# Side-chain swaps in an antibody against a TIGR03067 protein

The starting design is an antibody Fv directed at a TIGR03067 domain-containing protein from Pseudomonadota. All structures and binding changes described here are computed predictions, not laboratory observations.

Starting design: VH: QVQLQESGPGLVKPSETLSLTCTVSGFELWPSFDHWVRQAPGKGLEWLGVIFPSERTYYNTPFTSRLTISVDTSKNQFSLKLSSVTAADTAVYYCARDYLLIIEHWGQGTLVTVSS VL: EIVLTQSPDFQSVTPKEKVTITCRASQSVSSFLHWYQQKPDQSPKLLIKHASTLESGIPSRFSGSGSGTDFTLTINSLEAEDAATYYCQQSKNYPYTFGQGTKLEIK

Target, possibly one domain of the full protein: MNPAAGEALEGTWVPVAASVSGQELAVAELRVARFVLEQGEYRIIDRDDQVVDSGNYTIDESVLPRQMDIIGVAGPNSGRVMLAIFELEGDRLTVCYDLERNERPADMQAKEDQLLLSITYARASSVLS

Predicted structure:
Amino acid sequence: MNPAAGEALEGTWVPVAASVSGQELAVAELRVARFVLEQGEYRIIDRDDQVVDSGNYTIDESVLPRQMDIIGVAGPNSGRVMLAIFELEGDRLTVCYDLERNERPADMQAKEDQLLLSITYARASSVLS
Amino acid sequence: QVQLQESGPGLVKPSETLSLTCTVSGFELWPSFDHWVRQAPGKGLEWLGVIFPSERTYYNTPFTSRLTISVDTSKNQFSLKLSSVTAADTAVYYCARDYLLIIEHWGQGTLVTVSS
Amino acid sequence: EIVLTQSPDFQSVTPKEKVTITCRASQSVSSFLHWYQQKPDQSPKLLIKHASTLESGIPSRFSGSGSGTDFTLTINSLEAEDAATYYCQQSKNYPYTFGQGTKLEIK
């Protein structure tokens, strides 16, 4: 049994892939440049190094796919709870949201009738030029 | 709530450059890209192009040599320039913003007439 | 470029009747097909996204179906306020394209 995902999730995450309903979206088009997870708090940092959204997160590892709740406090997501699922494998984190219906996705695979946003991140320490 | 408003001259002379600006209020964290669409009087909708946060653009094929879409993030504005206009460019011009690749938000439109 | 062909171009309809409008794509757009309503002198208004998902605030008498190349917009009990031009639009590939439009008038 591995340690709690909360510890493994800690750190700074950099987008390396994204899709909307299974359609590839270039990472350069994302406003999110870094997704920081730190002791139950999150920050989203844009390409100008500005924190543009922040709040809290919680996880539930007792179910599959594992669940993440992203609870906005400041910025565009203030007052919103985004119900997500996630997959963490080593230094790759994938988070999937159904932002249109505000419902938790059932699995990581996009369905034709779902407006799913999926972002895959690499841990910042693992991204070398 | 996202709102868009077009502005610019309503009359442009043939062979000159049509120039419009769209002011956007409201902000989304998740992918939302900015579009120009036009509609000639009595005709259907014609997609002109899109600009991304990276300032990359994609233009509809007939317009690649004449169209420039640009952004001024300091003013929350993006703009359209269409060079060498003719009467065929007379249309209502809409700016629009998508959310997750679906155009959801539209300006009210502005009529631009190309006439001597 | 993906061409969208709507049918019919024009239809005069009686209130309370069911109306169907079709959109055929020249190649598969999967589910990336959206429907807009445009009333005279107004901006287009999003009705249906991703073939079948009703936009918030749109009456439930509107519905969409289809996948791939063949799509249908249905108005299940037409109201007088539904007189408008309806457009399908695809977002599968750039350039984005619209159908030529279907004008509905009330008898």
């Amino acid at each position: 049994m591995n340690p709690a995902a909360g510890e493994a999730l800690e750190g700074t995450w950099v987008p390396v892939a994204a899709s909307v309903s299974g359609q590839e979206l270039a990472v350069a088009e994302l406003r999110v440049a870094r997704f920081v997870l730190e002791q139950g708090e999150y920050r989203i940092i844009d390409r100008d190094d500005q924190v543009v959204d922040s709040g809290n997160y919680t996880i539930d590892e007792s179910v599959l796919p594992r669940q993440m709740d992203i609870i906005g406090v400041a910025g565009p997501n203030s007052g919103r709870v985004m119900l997500a699922i996630f997959e963490l494998e080593g230094d790759r984190l994938t988070v999937c949201y159904d932002l249109e219906r505000n419902e938790r996705p059932a699995d990581m695979q996009a369905k034709e009738d779902q407006l799913l946003l999926s972002i895959t991140y690499a841990r910042a320490s693992s991204v070398l030029s | 709530q996202v709102q868009l408003q077009e502005s610019g001259p309503g009359l442009v002379k043939p062979s000159e450059t049509l120039s419009l600006t769209c002011t956007v209020s409201g902000f989304e964290l998740w992918p939302s890209f900015d579009h120009w669409v036009r509609q000639a009087p009595g005709k259907g909708l014609e997609w002109l192009g899109v600009i991304f946060p990276s300032e990359r653009t994609y233009y509809n094929t007939p317009f690649t040599s004449r169209l420039t879409i640009s952004v001024d993030t300091s003013k929350n504005q993006f703009s359209l320039k269409l060079s060498s206009v003719t009467a065929a460019d007379t249309a209502v011009y809409y700016c629009a913003r998508d959310y997750l690749l679906i155009i959801e938000h539209w300006g009210q439109g502005t009529l631009v007439t190309v006439s001597s | 470029e993906i061409v969208l062909t709507q049918s019919p171009d024009f239809q005069s309809v009686t209130p309370k009747e069911k109306v169907t409008i079709t959109c055929r794509a020249s190649q598969s757009v999967s589910s990336f097909l959206h429907w807009y309503q445009q009333k005279p002198d107004q901006s287009p208004k999003l009705l249906i996204k991703h073939a079948s998902t009703l936009e918030s605030g749109i009456p439930s008498r509107f519905s969409g179906s289809g996948s791939g190349t063949d799509f249908t917009l249905t108005i299940n009990s037409l109201e007088a306020e539904d007189a408008a031009t309806y457009y399908c639009q695809q977002s599968k590939n750039y350039p984005y394209t619209f159908g030529q439009g279907t004008k509905l008038e009330i008898k």

Residues are numbered sequentially along each chain, not by an antibody scheme. In CDR-H1, heavy-chain Trp30 lies against a largely hydrophobic target patch of Met82, Tyr97, Leu99, Leu117 and Ile119. CDR-H2 gathers around target Glu29, on a helix, while CDR-H3 meets target Val20 and Leu115. The light chain reaches target loops at Ser21, Gln23 and Glu100.

Each trial is compared with the reference, the best design so far, which is initially the starting design.

## Trial 1: Light-chain Phe32Tyr

Light-chain Phe32, in CDR-L1, rests against target Ser21 and Gln23. What does Phe32Tyr do to target engagement?

Prediction: Probably little, and the reference stays. The tyrosine keeps those contacts, hydrogen-bonds to the Ser21 backbone and reaches target Glu112. The new bond may only repay the cost of taking a hydroxyl out of water.

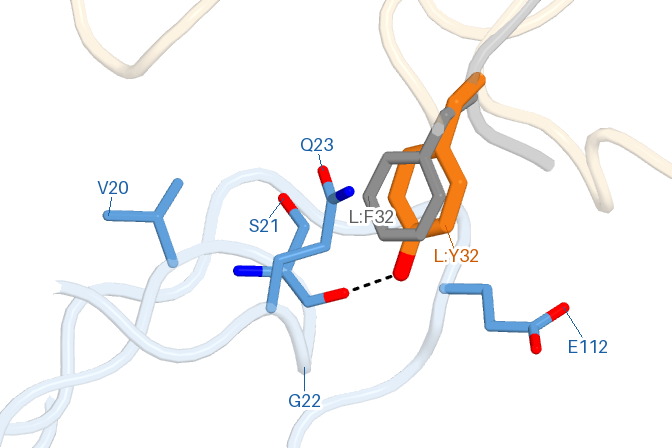
Light-chain Phe32Tyr, with the old side chain gray, the new one orange, and target residues including Ser21, Gln23 and Glu112 blue. In every panel, a dashed line is a polar contact in that particular model; only those that persist from model to model count as bonds in the text.

## Trial 2: Heavy-chain Leu100Gly

Heavy-chain Leu100, in CDR-H3, touches Val20 on a target strand. Does Leu100Gly tend to improve or spoil binding?

Prediction: It is expected to spoil it badly and is dropped. No reliable bound arrangement emerges. Glycine removes the hydrophobic side chain and frees the backbone, either of which could unsettle the loop.

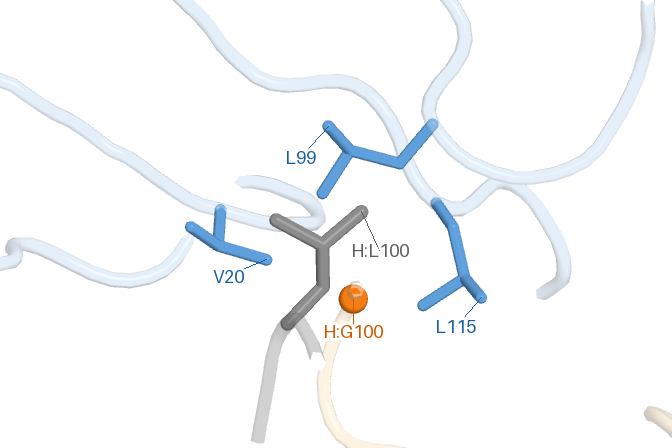
Heavy-chain Leu100Gly with target Val20, Leu99 and Leu115.

## Trial 3: Heavy-chain Pro31Thr

Heavy-chain Pro31, in CDR-H1, sits against target Leu25 and Leu117. How does Pro31Thr affect the favorability of binding?

Prediction: Computed favorability falls sharply, so proline stays. The complex is too uncertain to show new contacts. A branched side chain carrying a hydroxyl may fit poorly beside these leucines.

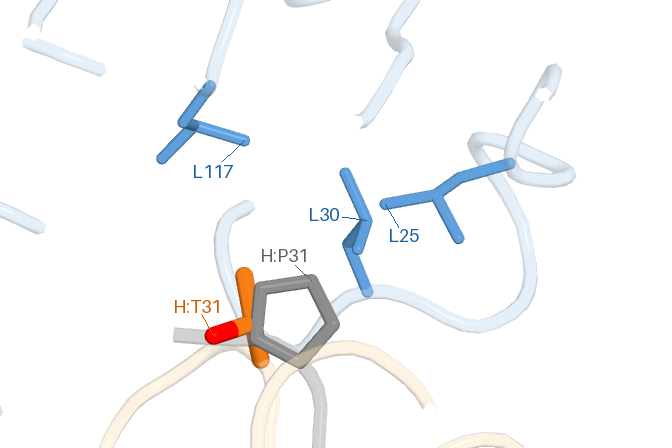
Heavy-chain Pro31Thr with target Leu25, Leu30 and Leu117.

## Trial 4: Heavy-chain Leu100Val

Heavy-chain Leu100 still meets target Val20 in the reference. What consequence does Leu100Val have for engagement?

Prediction: Probably much weaker engagement, and leucine is retained. The antibody has no dependable placement. Since both valine and glycine fare badly, the site may need leucine's reach and shape as well as its hydrophobicity.

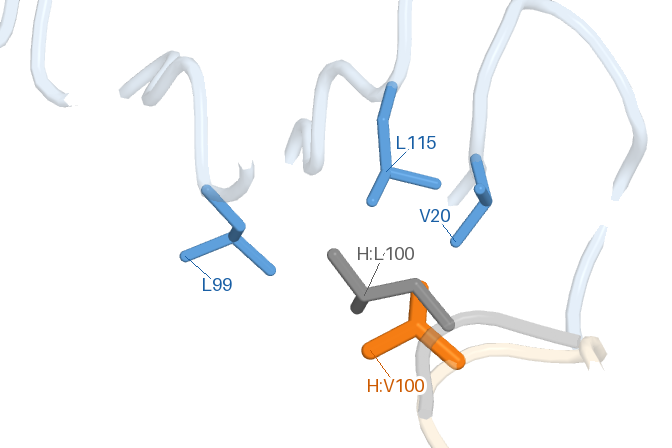
Heavy-chain Leu100Val beside target Val20, Leu99 and Leu115.

## Trial 5: Light-chain Lys49Gln

Light-chain Lys49, a framework residue, lies against target Glu100 and forms a salt bridge with it. Is Lys49Gln likely to help or harm binding?

Prediction: It is expected to do great harm and is set aside. The bound geometry is unresolved. Glutamine is shorter and neutral, so loss of the charge pair is a plausible cause.

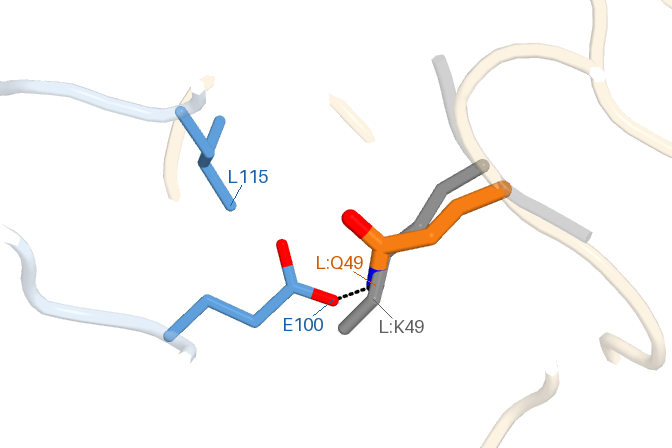
Light-chain Lys49Gln with target Glu100 and Leu115.

## Trial 6: Heavy-chain Phe52Leu

Heavy-chain Phe52, in CDR-H2, leans on target Glu29. How does the favorability of binding respond to Phe52Leu?

Prediction: Modelled favorability goes up, and this variant becomes the reference. Leucine still touches Glu29, and heavy-chain Ser54 gains a backbone hydrogen bond with that residue. Light-chain His50 reaches target Asp113, while heavy-chain Pro31 leaves target Leu117. A smaller hydrophobic side chain may let CDR-H2 settle better against the helix.

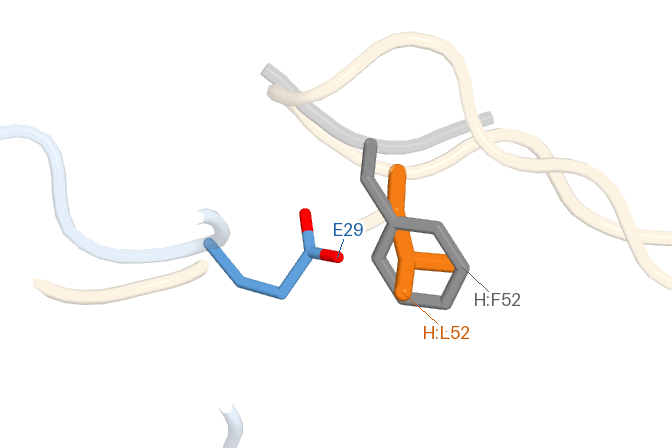
Heavy-chain Phe52Leu beside target Glu29.

## Trial 7: Heavy-chain Leu101Pro

Heavy-chain Leu101, in CDR-H3, contacts target Val20. What follows for engagement from Leu101Pro?

Prediction: Probably far weaker engagement, so the reference holds. No trustworthy complex is obtained. Proline restricts the backbone and lacks an amide hydrogen, which could distort the loop and displace its other hydrophobic residues.

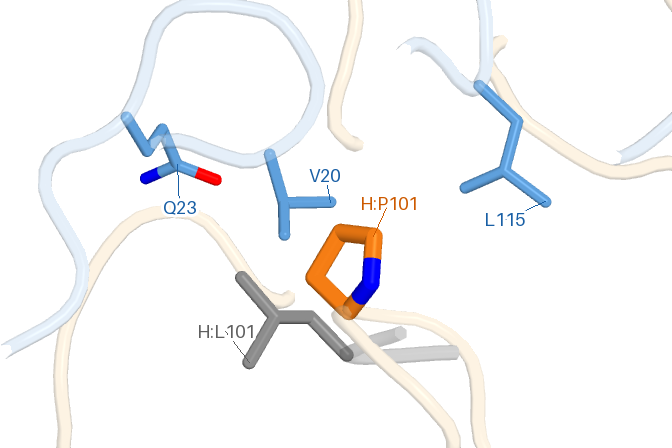
Heavy-chain Leu101Pro laid onto the earlier design's pose, with target Val20, Gln23 and Leu115.

## Trial 8: Heavy-chain Pro31Ala

Heavy-chain Pro31 now rests on target Leu25. Does Pro31Ala tend to improve or spoil binding?

Prediction: It is expected to improve it and is carried forward. Alanine only grazes target Leu25, Glu29 and Leu30, but neighboring heavy-chain Trp30 gains a backbone-to-backbone hydrogen bond with target Arg31 and contacts with Val32 and Ile44. Some contacts lapse, including that of heavy-chain Leu101 with target Val20. Alanine may relax the loop around Trp30 without threonine's branching or polarity.

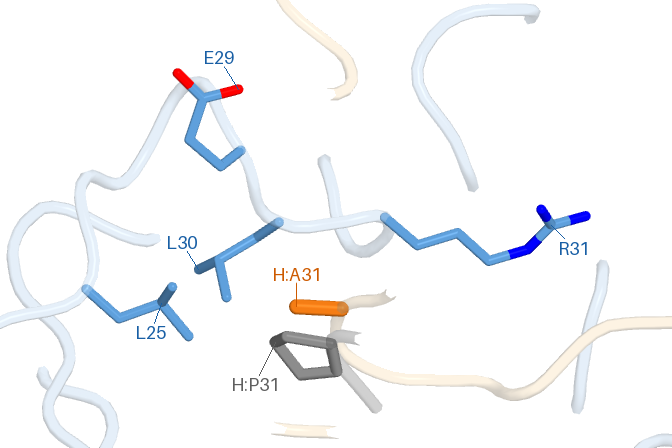
Heavy-chain Pro31Ala with target Leu25, Glu29, Leu30 and Arg31.

## Trial 9: Heavy-chain Ser54Lys

Heavy-chain Ser54, in CDR-H2, hydrogen-bonds to target Glu29 through both backbone and side chain. How is binding favorability affected by Ser54Lys?

Prediction: Computed favorability drops steeply, and serine stays. The new contacts cannot be assigned reliably. Although lysine complements glutamate in charge, it is probably too long to reproduce serine's close hydrogen bonding.

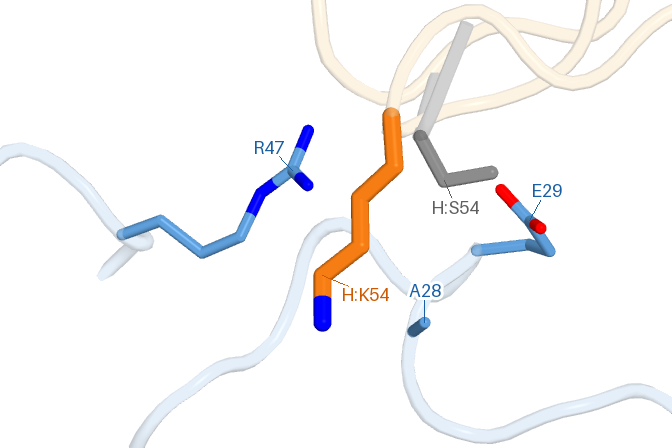
Heavy-chain Ser54Lys laid onto the earlier design's pose, with target Ala28, Glu29 and Arg47.

## Trial 10: Light-chain Lys49His

Light-chain Lys49 remains paired with target Glu100. What does Lys49His mean for engagement?

Prediction: Probably weaker engagement, so lysine is kept. Histidine loses the salt bridge and only brushes target Leu115. Light-chain His50 and Lys92 also lose hydrogen bonds to target Ser21 and Gln23, respectively. Histidine is mostly neutral, so this result and glutamine's both suggest a need for a long, positive side chain.

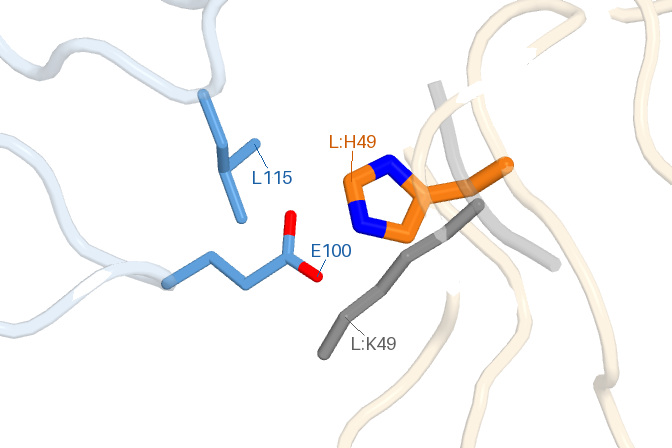
Light-chain Lys49His beside target Glu100 and Leu115.

## Trial 11: Heavy-chain Phe27Tyr

Heavy-chain Phe27, in CDR-H1, lies against target loop residues Arg31 and Pro76. Does Phe27Tyr tend to improve or spoil binding to the target?

Prediction: It is expected to spoil it severely, and the swap is discarded. The antibody's placement becomes doubtful, so contacts cannot explain the loss. The added hydroxyl may lack room or a hydrogen-bond partner.

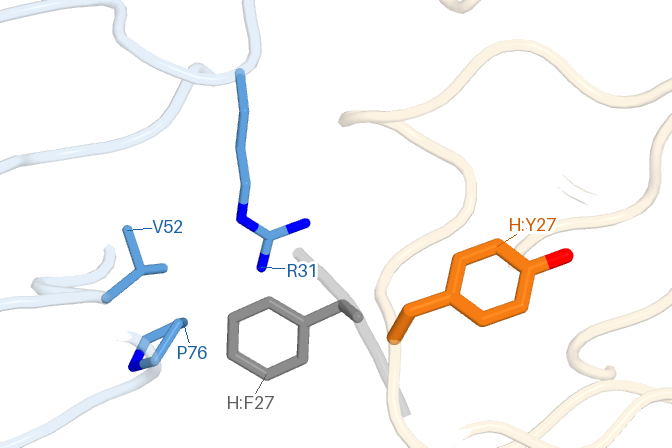
Heavy-chain Phe27Tyr laid onto the earlier design's pose, with target Arg31, Val52 and Pro76.

## Trial 12: Light-chain Lys92Thr

Light-chain Lys92, in CDR-L3, makes backbone and side-chain hydrogen bonds to target Gln23. What happens to binding favorability with Lys92Thr?

Prediction: Modelled favorability is about the same, and the reference stands. Threonine keeps the backbone bond. The side-chain bond disappears, as does that between light-chain His50 and target Ser21, suggesting that neither contributes much.

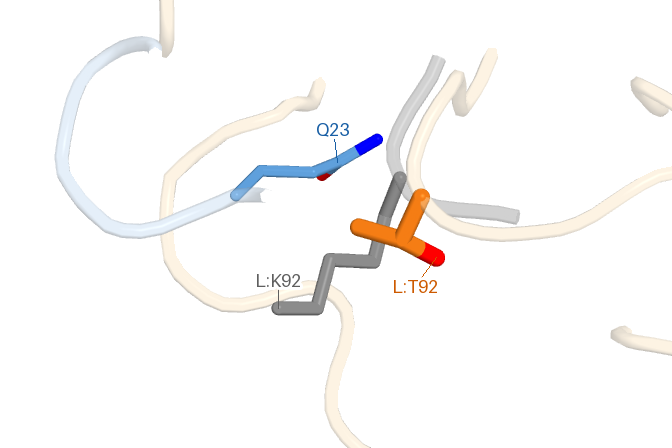
Light-chain Lys92Thr with target Gln23.

## Trial 13: Heavy-chain Leu52Gln

Heavy-chain Leu52, adopted in trial 6, touches target Glu29. What is the consequence of Leu52Gln for engagement?

Prediction: Probably far weaker engagement, so leucine remains. Glutamine finds no lasting contact, and the antibody shifts on the target, separating heavy-chain Ile102 from target Leu115 and breaking light-chain hydrogen bonds to target Ser21 and Gln23. Leucine and phenylalanine may both supply a nonpolar surface for the carbon stem of Glu29.

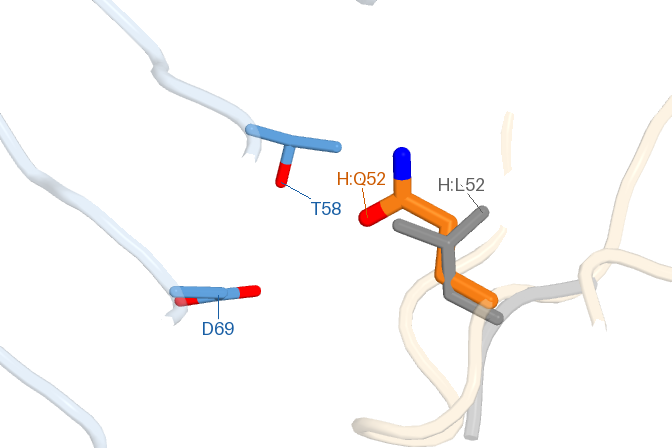
Heavy-chain Leu52Gln, with the old binder laid onto the new pose and target Thr58 and Asp69 drawn.

## Trial 14: Light-chain Phe32Leu

Light-chain Phe32 now contacts target Val20, Ser21 and Gln23. Does Phe32Leu tend to help or hinder binding?

Prediction: It is expected to do neither and is not adopted. Leucine keeps only Gln23, which light-chain Lys92 now also leans on, while heavy-chain Phe33 leaves target Leu25. With tyrosine also tolerated, this position seems undemanding about exact shape.

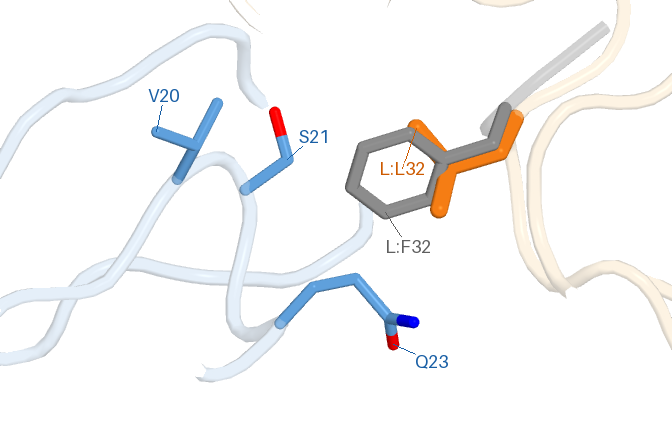
Light-chain Phe32Leu with target Val20, Ser21 and Gln23.

## Trial 15: Heavy-chain Leu29His

Heavy-chain Leu29, in CDR-H1, nestles against target Ile44, Asp53 and Pro76. How does Leu29His affect the favorability of binding?

Prediction: Computed favorability goes far down, leaving the reference in place. Histidine retains only Pro76, and heavy-chain Trp30 loses target Met82. A new salt bridge from heavy-chain Glu28 to target Arg31 does not compensate. The polar ring probably suits the surface at Ile44 poorly and disturbs the loop.

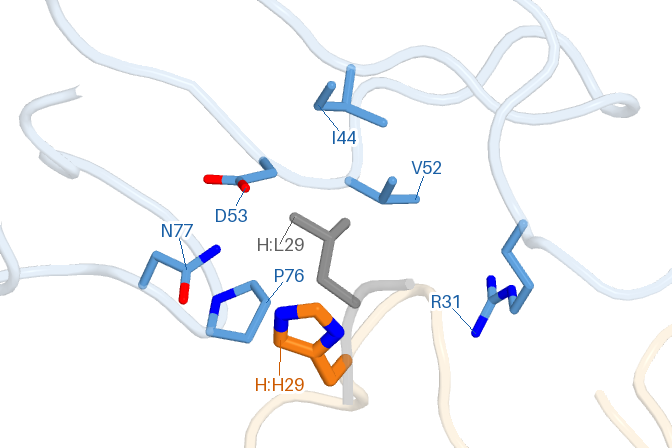
Heavy-chain Leu29His among target residues including Arg31, Ile44, Asp53 and Pro76.

## Trial 16: Heavy-chain Tyr99Phe

Heavy-chain Tyr99, in CDR-H3, makes glancing contact with target Leu99. What does Tyr99Phe do to engagement?

Prediction: Probably no real change, and tyrosine stays. Phenylalanine rests more fully on target Leu99, but neither that contact nor the missing hydroxyl appears to matter much.

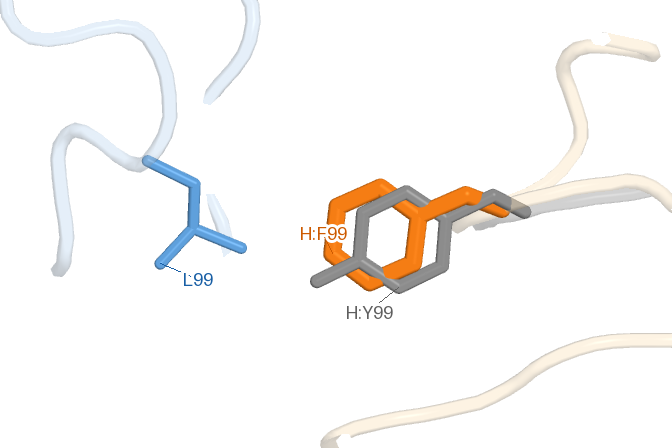
Heavy-chain Tyr99Phe beside target Leu99.

## Trial 17: Heavy-chain Pro53Glu

Heavy-chain Pro53, in CDR-H2, sits against target Glu29. Is Pro53Glu likely to improve or spoil binding?

Prediction: It is expected to improve it, and the variant becomes the reference. The new residue keeps the contact and adds a backbone hydrogen bond to target Glu29. Replacing proline provides an amide hydrogen, which may outweigh any repulsion between the glutamates.

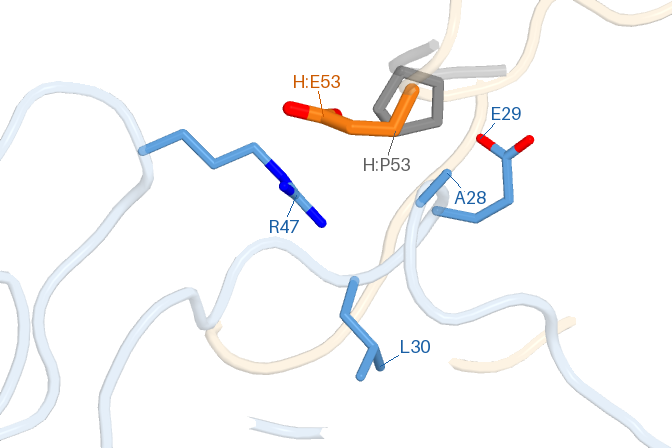
Heavy-chain Pro53Glu with target Ala28, Glu29, Leu30 and Arg47.

## Which design ranks highest?

The best design carries heavy-chain Pro31Ala, Phe52Leu and Pro53Glu, with the light chain unchanged. Its predicted binding ranks far above the start, and its interface is modelled with confidence.

Final design: VH: QVQLQESGPGLVKPSETLSLTCTVSGFELWASFDHWVRQAPGKGLEWLGVILESERTYYNTPFTSRLTISVDTSKNQFSLKLSSVTAADTAVYYCARDYLLIIEHWGQGTLVTVSS VL: EIVLTQSPDFQSVTPKEKVTITCRASQSVSSFLHWYQQKPDQSPKLLIKHASTLESGIPSRFSGSGSGTDFTLTINSLEAEDAATYYCQQSKNYPYTFGQGTKLEIK

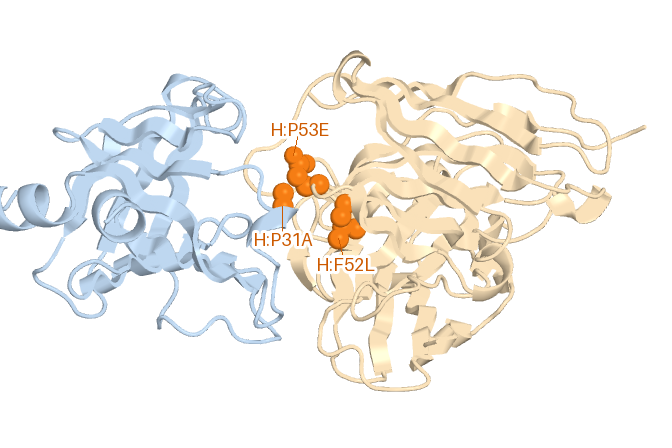
The whole final complex, with the target pale blue, the binder pale orange and side chains that differ from the start as orange spheres.

## What does this target want from a binder?

The predictions favor a hydrophobic CDR-H1. Heavy-chain Trp30, never itself swapped, covers the patch around target Met82, Tyr97 and Ile119. Heavy-chain Phe27 and Leu29 are preferred to the more polar replacements tried, and small Ala31 to proline or threonine.

Around target Glu29, they favor close hydrogen bonding: heavy-chain Ser54, an available backbone amide at position 53 and a medium-sized nonpolar residue at 52. Target Val20 is best served by a full-length leucine at heavy-chain 100, and target Glu100 by the positive charge of light-chain Lys49.

Light-chain positions 32 and 92 and heavy-chain 99 tolerate the swaps tried, without predicted gain. The predictions argue against shortening heavy-chain Leu100, placing proline at heavy-chain 101, adding polarity at heavy-chain 27, 29, 31 or 52, giving up the salt bridge to target Glu100, or replacing heavy-chain Ser54 with lysine merely because an acidic residue is nearby.